# Substitutions in a nanobody against a bacterial NifU family protein

The target is a bacterial NifU family protein: MEERVRTLLEQEVRPVIQRDGGDIVFMGMDGKTVQVQLQGACVGCPNSAYTLQMGVERYLKQMIPEIEGVVSV

The starting nanobody, numbered sequentially along its chain, is: QVQLVESGGGLAQAGGSLRLSCAASGRTSSIISMAWFRQPPGKEREFVAAGSARDWITYYADSVKGRFTISRDNAKNTVYLQMNSLKPEDTAVYYCAAVVFDSDSDELFKDYWGQGTQVTVSS

Computed backbone of the complex, before any changes:
């Protein structure tokens, strides 16, 4: 699971977020919870890391339904 | 801004095969993944298979591994689900779904769903 999560984040998600001025870094797993660092306050107007975190969680759960959540560390 | 239309559903016998199609239109370049879900009669919608848009990283539910294959045709903006060795348990409405990243939206990530296509597998 961890390897697939890291690959999806690095190969599919990070390039998309970086193109628009954000970033995401895989920090590890806590059981079935993915740990990330999120940067990129300037994606859209009053962006929050929370909005980005929620979107990444939705994406990862669609690809790997066993994931229980995504947290910012 | 993405529309998904499923087709290819119908009636099959156990052991048979069907191929579902999901045609995407609109701002398809913003799609970052495509997936198939299904909703059996009287049950909650469940994951079947997914593929990522860039490198085609795939994932399958354990119940369909080795029998179903998700594939794509980028020239047609279409994703397929090849269903082999069908079982009565595979009877469900099959939904195509997409995740879209849109930095111009407040949500950034959006889900789009098709209308569903019925698959019925008789014993």
């Amino acid at each position: 699971m961890e390897e697939r999560v890291r690959t999806l984040l690095e190969q599919e998600v990070r390039p998309v977020i970086q193109r628009d001025g954000g970033d995401i870094v895989f920090m590890g797993m806590d059981g079935k919870t993915v740990q990330v660092q999120l940067q990129g306050a300037c994606v859209g107007c009053p962006n929050s890391a929370y909005t980005l975190q929620m979107g990444v969680e939705r994406y990862l759960k669609q690809m790997i339904p066993e994931i229980e959540g995504v947290v910012s560390v | 801004q993405v529309q998904l239309v499923e087709s290819g559903g119908g009636l099959a016998q156990a052991g048979g095969s069907l191929r579902l199609s999901c045609a995407a239109s609109g701002r398809t370049s913003s799609i970052i993944s495509m997936a198939w879900f299904r909703q059996p009669p009287g049950k909650e919608r469940e994951f079947v298979a997914a593929g990522s848009a860039r490198d085609w990283i795939t994932y399958y539910a354990d119940s369909v591994k080795g029998r179903f294959t998700i594939s794509r045709d980028n020239a047609k903006n279409t994703v397929y689900l090849q269903m082999n060795s069908l079982k009565p348990e595979d009877t469900a409405v099959y939904y195509c779904a997409a995740v879209v990243f849109d930095s111009d939206s407040d949500e950034l990530f959006k889900d789009y769903w098709g209308q569903g296509t019925q698959v019925t597998v008789s014993s």

All structures and outcomes here are computed predictions, not laboratory measurements.

## A to R at position 53 and R to N at position 54

These two CDR2 substitutions are a probable wash for predicted binding. Binder A53 only grazes target E12, whereas R53 forms a backbone hydrogen bond with it. N54 keeps the contacts of R54 with target E12 and adds hydrogen bonds to that residue and to the backbone of target Q11, but loses the packing against target P15. Extra hydrogen bonds on an exposed surface may do little more than replace bonds to water. The starting design remains the current lead.

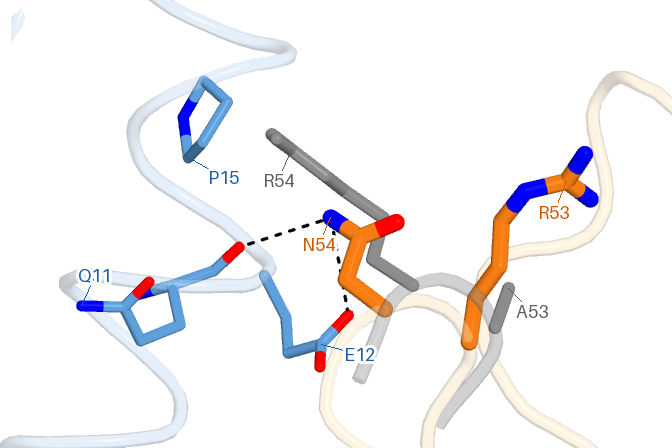
A to R at position 53 and R to N at position 54, with old side chains in gray, new ones in orange and target Q11, E12 and P15 in blue. Dashes in these pictures mark polar contacts in a single prediction; some don't hold up in repeat predictions, and the text doesn't count them.

## V to I at position 99 and L to I at position 108

Versus the current lead, this CDR3 variant is predicted to bind about equally well. Like valine, I99 lies against target Y59 and Q62, and it also reaches target R58. I108 meets target T51 and L52 just as leucine does. Both substitutions preserve a branched hydrocarbon, and neither is carried forward.

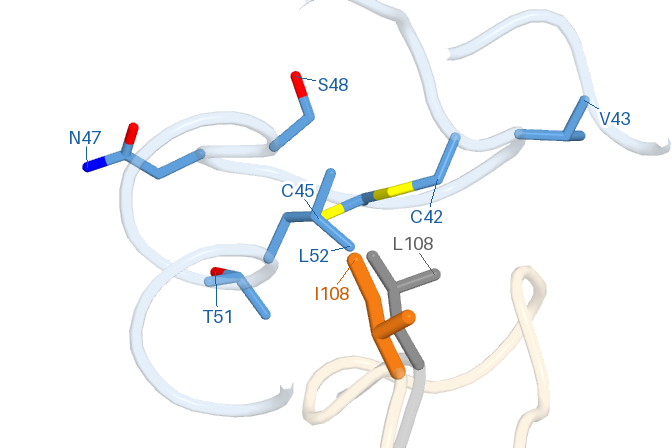
L to I at position 108, with target residues including T51 and L52.

## S to F at position 52

With S to F at position 52 in place, the binder is expected to bind the target far worse. In CDR2, S52 sits against target E12 and hydrogen-bonds to it. Phenylalanine has no hydroxyl to offer the carboxylate and needs much more room. Either could explain the loss, but the variant cannot be placed reliably on the target. Serine stays.

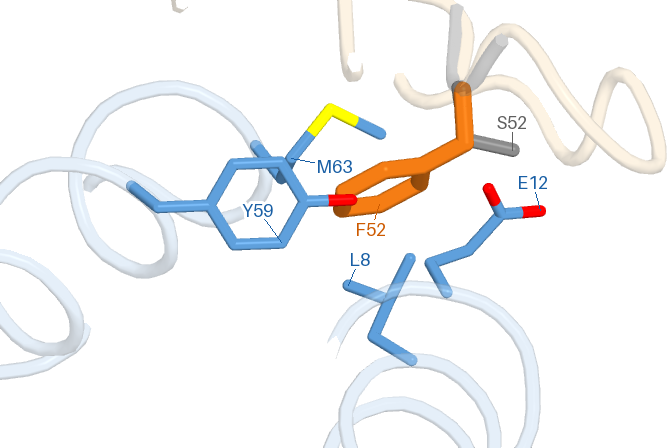
S to F at position 52, laid onto the earlier design's pose, with target L8, E12, Y59 and M63.

## I to T at position 57, A to L at position 98 and F to W at position 109

Owing to these three substitutions, the modelled complex weakens greatly. In the current lead, I57 rests on target T7 and L8, A98 brushes target Q62, and F109 covers target G55, V56 and Y59 while making a backbone hydrogen bond to target R58. Threonine offers less hydrophobic surface, and leucine and tryptophan add bulk that may not fit. The variant has no dependable binding geometry, and no single substitution can be blamed. All are dropped.

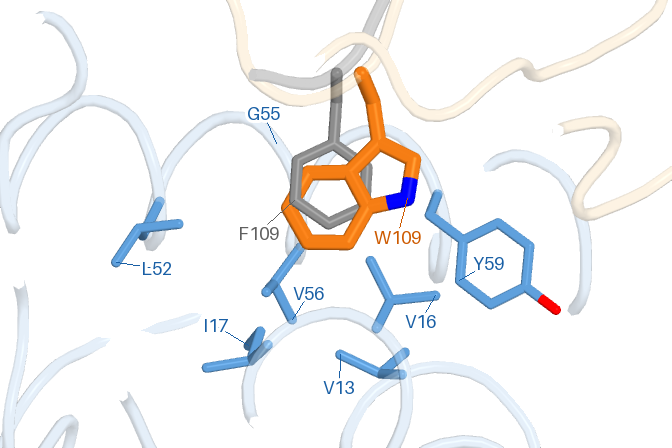
F to W at position 109, with target residues including G55, V56 and Y59.

## L to G at position 108

The prediction for L to G at position 108 is a probable wash. L108 touches target T51 and L52, while glycine makes no lasting contact. Since the whole side chain can go at little cost, its packing probably contributes little. The current lead is unchanged.

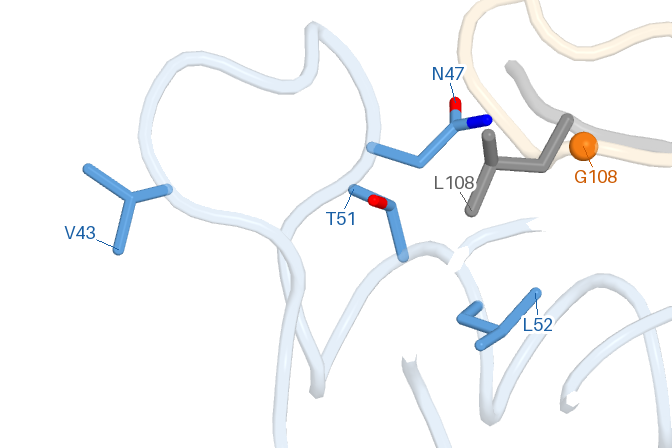
L to G at position 108, with target V43, N47, T51 and L52.

## S to N at position 52

Versus the current lead, the variant with S to N at position 52 is predicted to bind worse. Asparagine could in principle replace the hydrogen bond from serine to target E12, yet no trustworthy placement emerges. Polarity alone seems insufficient, which suggests that the small size of serine also matters. The substitution is not kept.

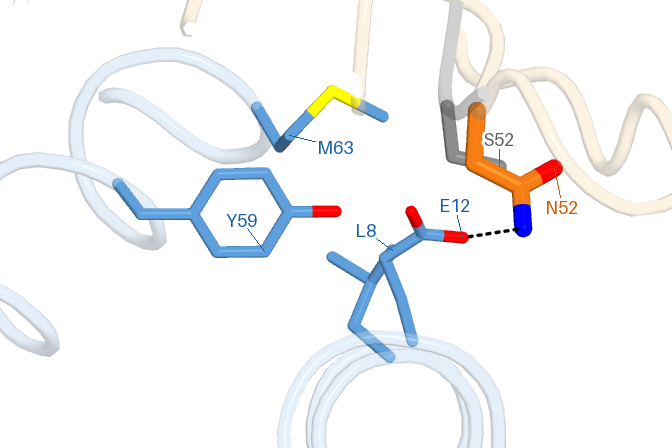
S to N at position 52, with target L8, E12, Y59 and M63.

## L to R at position 108

With L to R at position 108 in place, the binder is expected to bind the target better. Arginine gives up target T51 but still lies against target L52, and its charged tip forms a salt bridge with target D20. Binder S103 loses its hydrogen bond to that aspartate, so a charged partner replaces a neutral one, a plausible source of the gain.

Elsewhere, binder Y59 gains packing against target E66, binder E107 meets target M54, and binder D62 no longer sits near the like charge of target E66. These shifts may contribute too. This variant becomes the current lead.

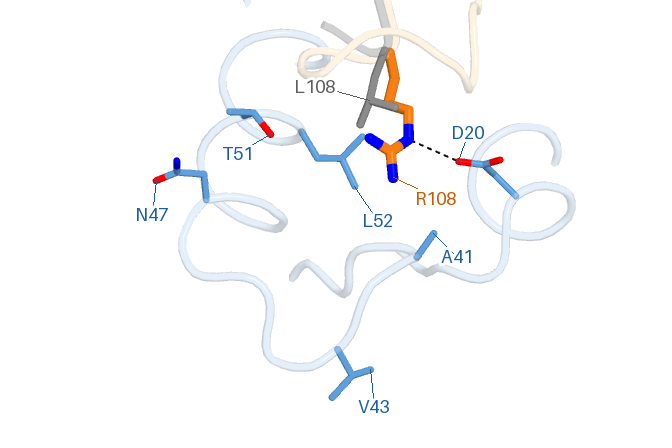
L to R at position 108, with target residues including D20, T51 and L52.

## I to K at position 57, A to T at position 98 and D to W at position 111

Owing to this trio, the predicted complex weakens sharply. Lysine puts a charge where I57 packs against target T7 and L8, threonine enlarges a residue close to target Q62, and tryptophan cannot reproduce the salt bridge from D111 to target R58. The variant's placement is too uncertain to tell which matters, and the current lead stands.

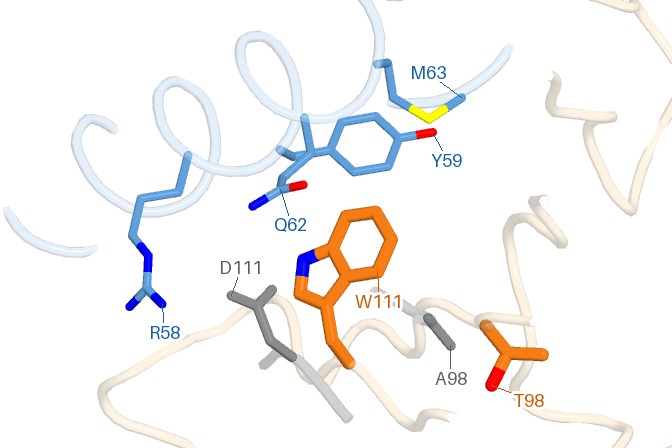
D to W at position 111 and A to T at position 98, with target R58, Y59, Q62 and M63.

## G to F at position 51, D to N at position 55 and V to L at position 99

This combination is a probable impairment to predicted binding. F51, like glycine, scarcely reaches target M63. N55 removes a negative charge beside target E12 and adds a hydrogen bond and packing there, while L99 keeps target Y59 and trades target Q62 for R58.

Although binder S103 gains contact with target D20, binder S33, F37 and Y59 lose their packing against target M63, Q62 and E66, respectively. Added bulk may shift the binder enough to outweigh attractive local chemistry. None of the three is kept.

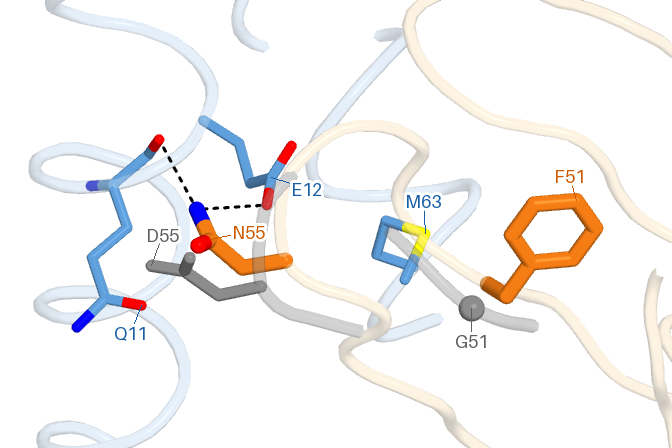
D to N at position 55 and G to F at position 51, with target Q11, E12 and M63.

## S to R at position 52

Versus the current lead, the variant with S to R at position 52 is predicted to bind far worse. Arginine looks like a natural partner for target E12, but the variant finds no convincing position on the target. Aromatic, amide and charged replacements all fare worse than serine, and all are larger, so limited space is the simplest inference. S52 is retained.

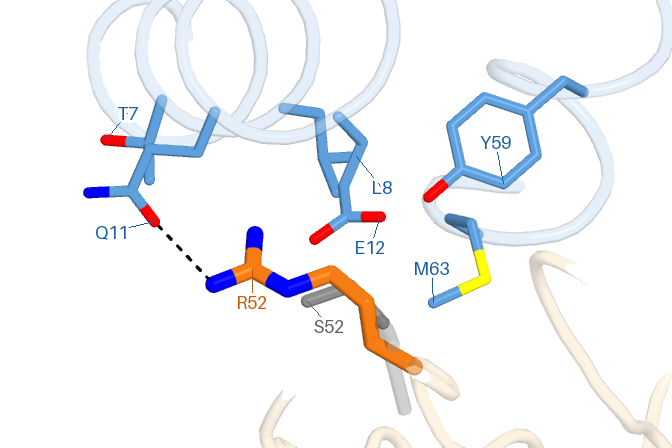
S to R at position 52, with target residues including L8, E12 and M63.

## R to H at position 108

With R to H at position 108 in place, the binder is expected to bind the target worse. Histidine, shorter and mostly uncharged, rests on target T51 and L52 and makes no salt bridge to target D20. Binder S103 recovers its hydrogen bond to that aspartate, while binder Y59 and E107 lose the packing that came with arginine. The contacts largely revert to those seen with leucine, and R108 stays.

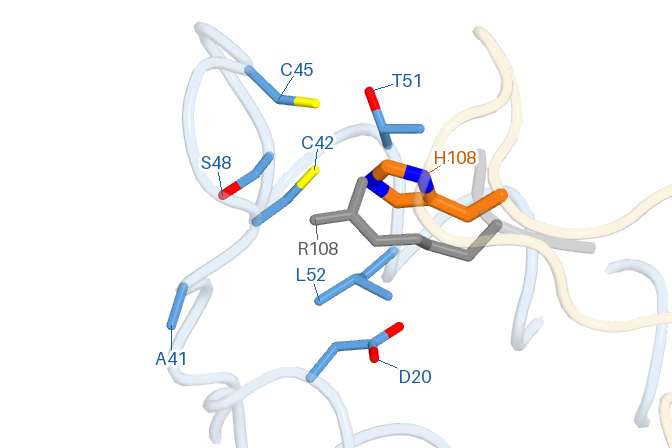
R to H at position 108, with target residues including D20, T51 and L52.

## I to M at position 32 and D to E at position 106

Owing to this pair, the modelled complex strengthens. In CDR1, I32 packs against only target Y59, whereas the longer, flexible methionine also reaches target V16. In CDR3, E106 packs against target T51 in place of the backbone hydrogen bond made by D106. Binder S52 gains contact with target M63, and binder E107 loses target M54. Fuller coverage of a hydrophobic patch is a reasonable explanation, though the two contributions cannot be separated. Both substitutions enter the current lead.

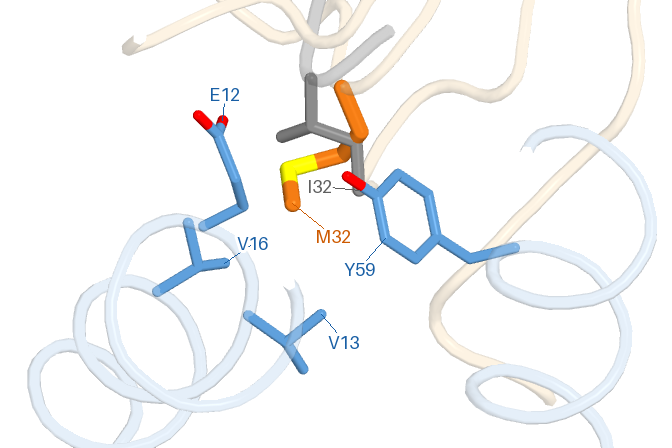
I to M at position 32, with target E12, V13, V16 and Y59.

## D to L at position 55

D to L at position 55 is a probable improvement in predicted binding. Aspartate holds a negative charge close to target E12. Leucine removes it, preserves the backbone hydrogen bond to that glutamate and packs against target Q11, so relief of repulsion and new packing may both help. Binder I57 also gains target R4 and binder F109 gains target I17 and L52, while binder R54 loses target P15. This variant becomes the current lead.

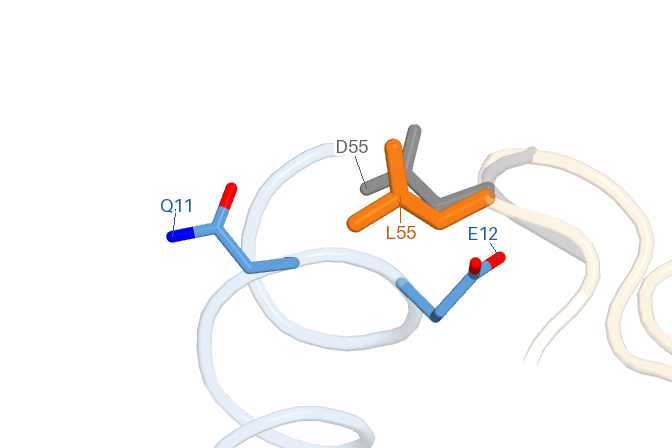
D to L at position 55, with target Q11 and E12.

## R to L at position 108

Versus the current lead, the variant with R to L at position 108 is predicted to bind about equally well. Leucine rests on target T51 and L52 without the salt bridge to target D20. Binder M32 gains target V13, and binder F109 loses target L52. The earlier advantage of arginine apparently depends on the surrounding sequence, for reasons the contacts do not reveal. The current lead keeps R108.

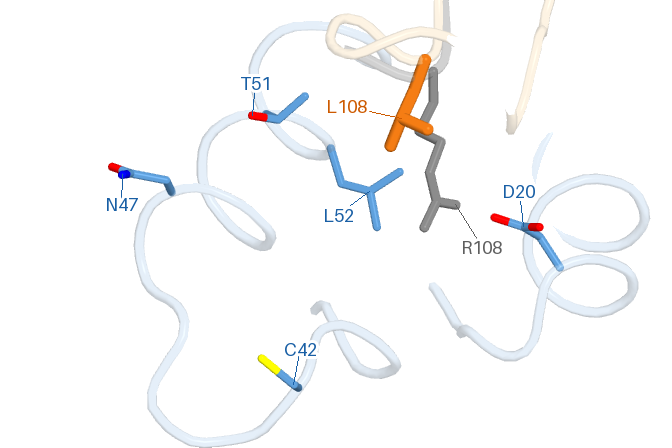
R to L at position 108, with target residues including D20, T51 and L52.

## G to Y at position 51 and A to N at position 98

With these two substitutions in place, the binder is expected to bind the target far worse. Before and after, position 51 only skims target M63 and position 98 only skims target Q62. Binder I57 loses target R4, binder F109 trades target Y59 for V16, and binder M32 gains target E12. These shifts hardly explain so large a loss, but the bigger side chains may disturb the nanobody's own packing. Neither is kept.

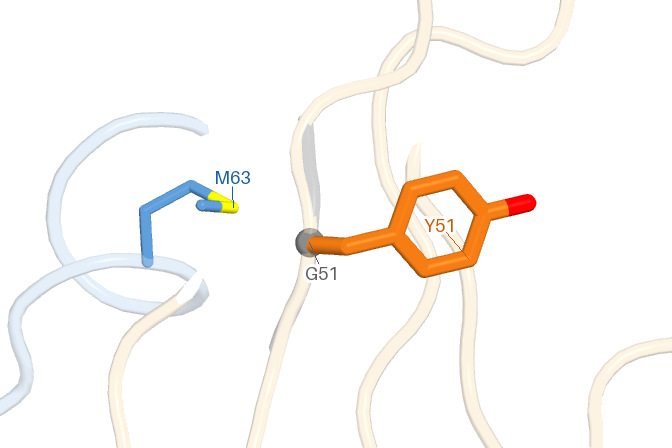
G to Y at position 51, with target M63.

## M to I at position 32 and E to P at position 106

Owing to these two substitutions, the predicted complex weakens greatly. I32 keeps target Y59 but loses target V16, and P106 makes only glancing contact with target T51 and L52. Binder F37 gains packing against target Q62, but binder V99 loses a backbone hydrogen bond to it, and binder S52 and I57 lose target M63 and R4, respectively. Shorter reach at position 32 and a constrained backbone at position 106 could both contribute. The current lead stands.

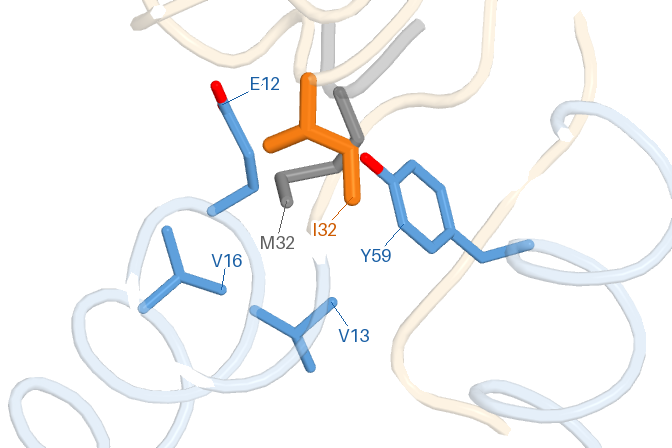
M to I at position 32, with target E12, V13, V16 and Y59.

## L to F at position 55 and R to L at position 108

The computed outcome for this pair is a probable wash. F55 reproduces the packing of leucine against target Q11 and its backbone hydrogen bond to target E12. L108 again exchanges the salt bridge to target D20 for contact with target T51. Binder M32 gains target V13, binder E107 loses a salt bridge to target R58, and binder F109 loses target I17 and L52. Position 55 appears to tolerate a larger hydrophobic group, but the variant is not adopted.

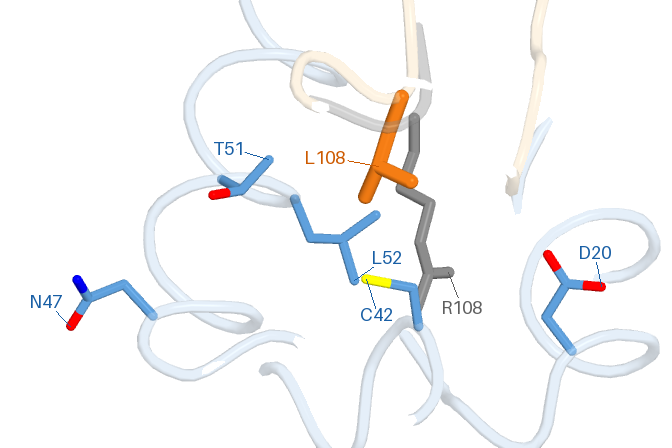
R to L at position 108, with target D20, C42, N47, T51 and L52.

## M to V at position 34, S to P at position 103 and D to S at position 111

Versus the current lead, this variant is predicted to bind better. V34 loses the faint contact of methionine with target Q62, P103 grazes target D20 as serine does, and S111 gives up the salt bridge and packing with target R58. Binder R108 gains packing against target D20, while binder T58 and V99 lose backbone hydrogen bonds to target R4 and Q62, respectively.

These changes, mostly losses, do not explain the gain. Proline might steady CDR3, or valine might alter the packing beneath CDR1, but neither idea is tested alone. All three substitutions are carried forward.

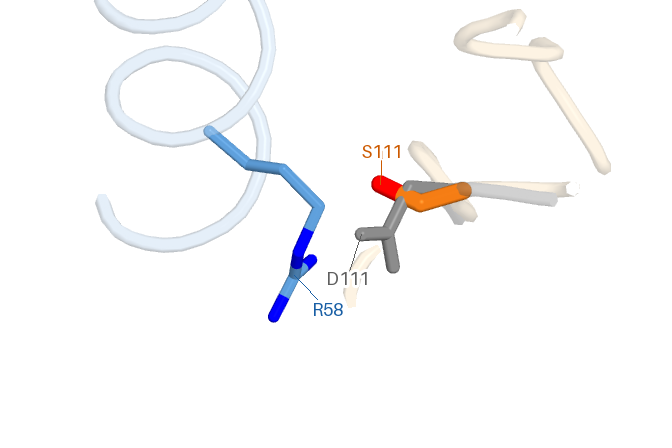
D to S at position 111, with target R58.

## The resulting design

The best design overall is predicted to bind far better than the start. It carries M32, V34, L55, P103, E106, R108 and S111.

Its sequence is: QVQLVESGGGLAQAGGSLRLSCAASGRTSSIMSVAWFRQPPGKEREFVAAGSARLWITYYADSVKGRFTISRDNAKNTVYLQMNSLKPEDTAVYYCAAVVFDPDSEERFKSYWGQGTQVTVSS

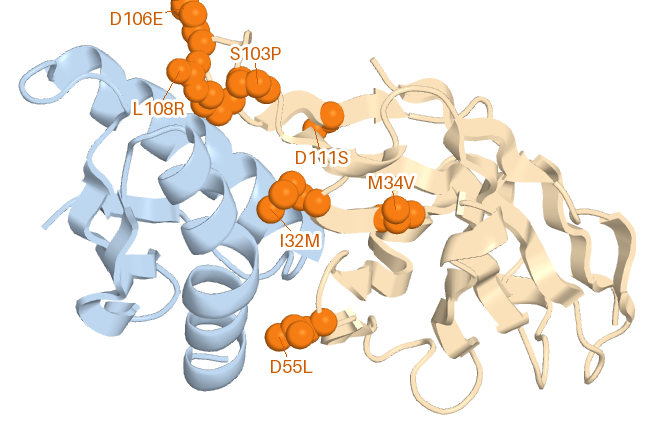
The whole final complex, with the target in pale blue, the binder in pale orange and side chains that differ from the start as orange spheres.

## What this target wants from a binder

The predictions favor hydrophobic side chains across the target's helices. Binder M32 spans target V16 and Y59, binder F109 covers target L52, G55, V56 and Y59, and binder V99 and F101 extend this surface. Binder I57 lies on target R4, T7 and L8. Hydroxyl groups complement the packing, with binder S33 hydrogen-bonding to target Q62 and binder Y59 to target E66.

Around target E12, the predictions favor a small serine at binder position 52 and an uncharged, hydrophobic residue such as leucine at position 55. Arginine at position 108 pairs with target D20, although leucine does about as well in a later background. Target R58 has an acidic partner in binder E107, and the best design manages without a second at position 111.

The predictions argue against larger side chains at position 52, a negative charge at position 55 and histidine in place of R108. Enlarging G51 or A98, placing polar residues at position 57, and introducing proline at position 106 or tryptophan at position 109 also warrant caution, though each is seen only alongside other substitutions.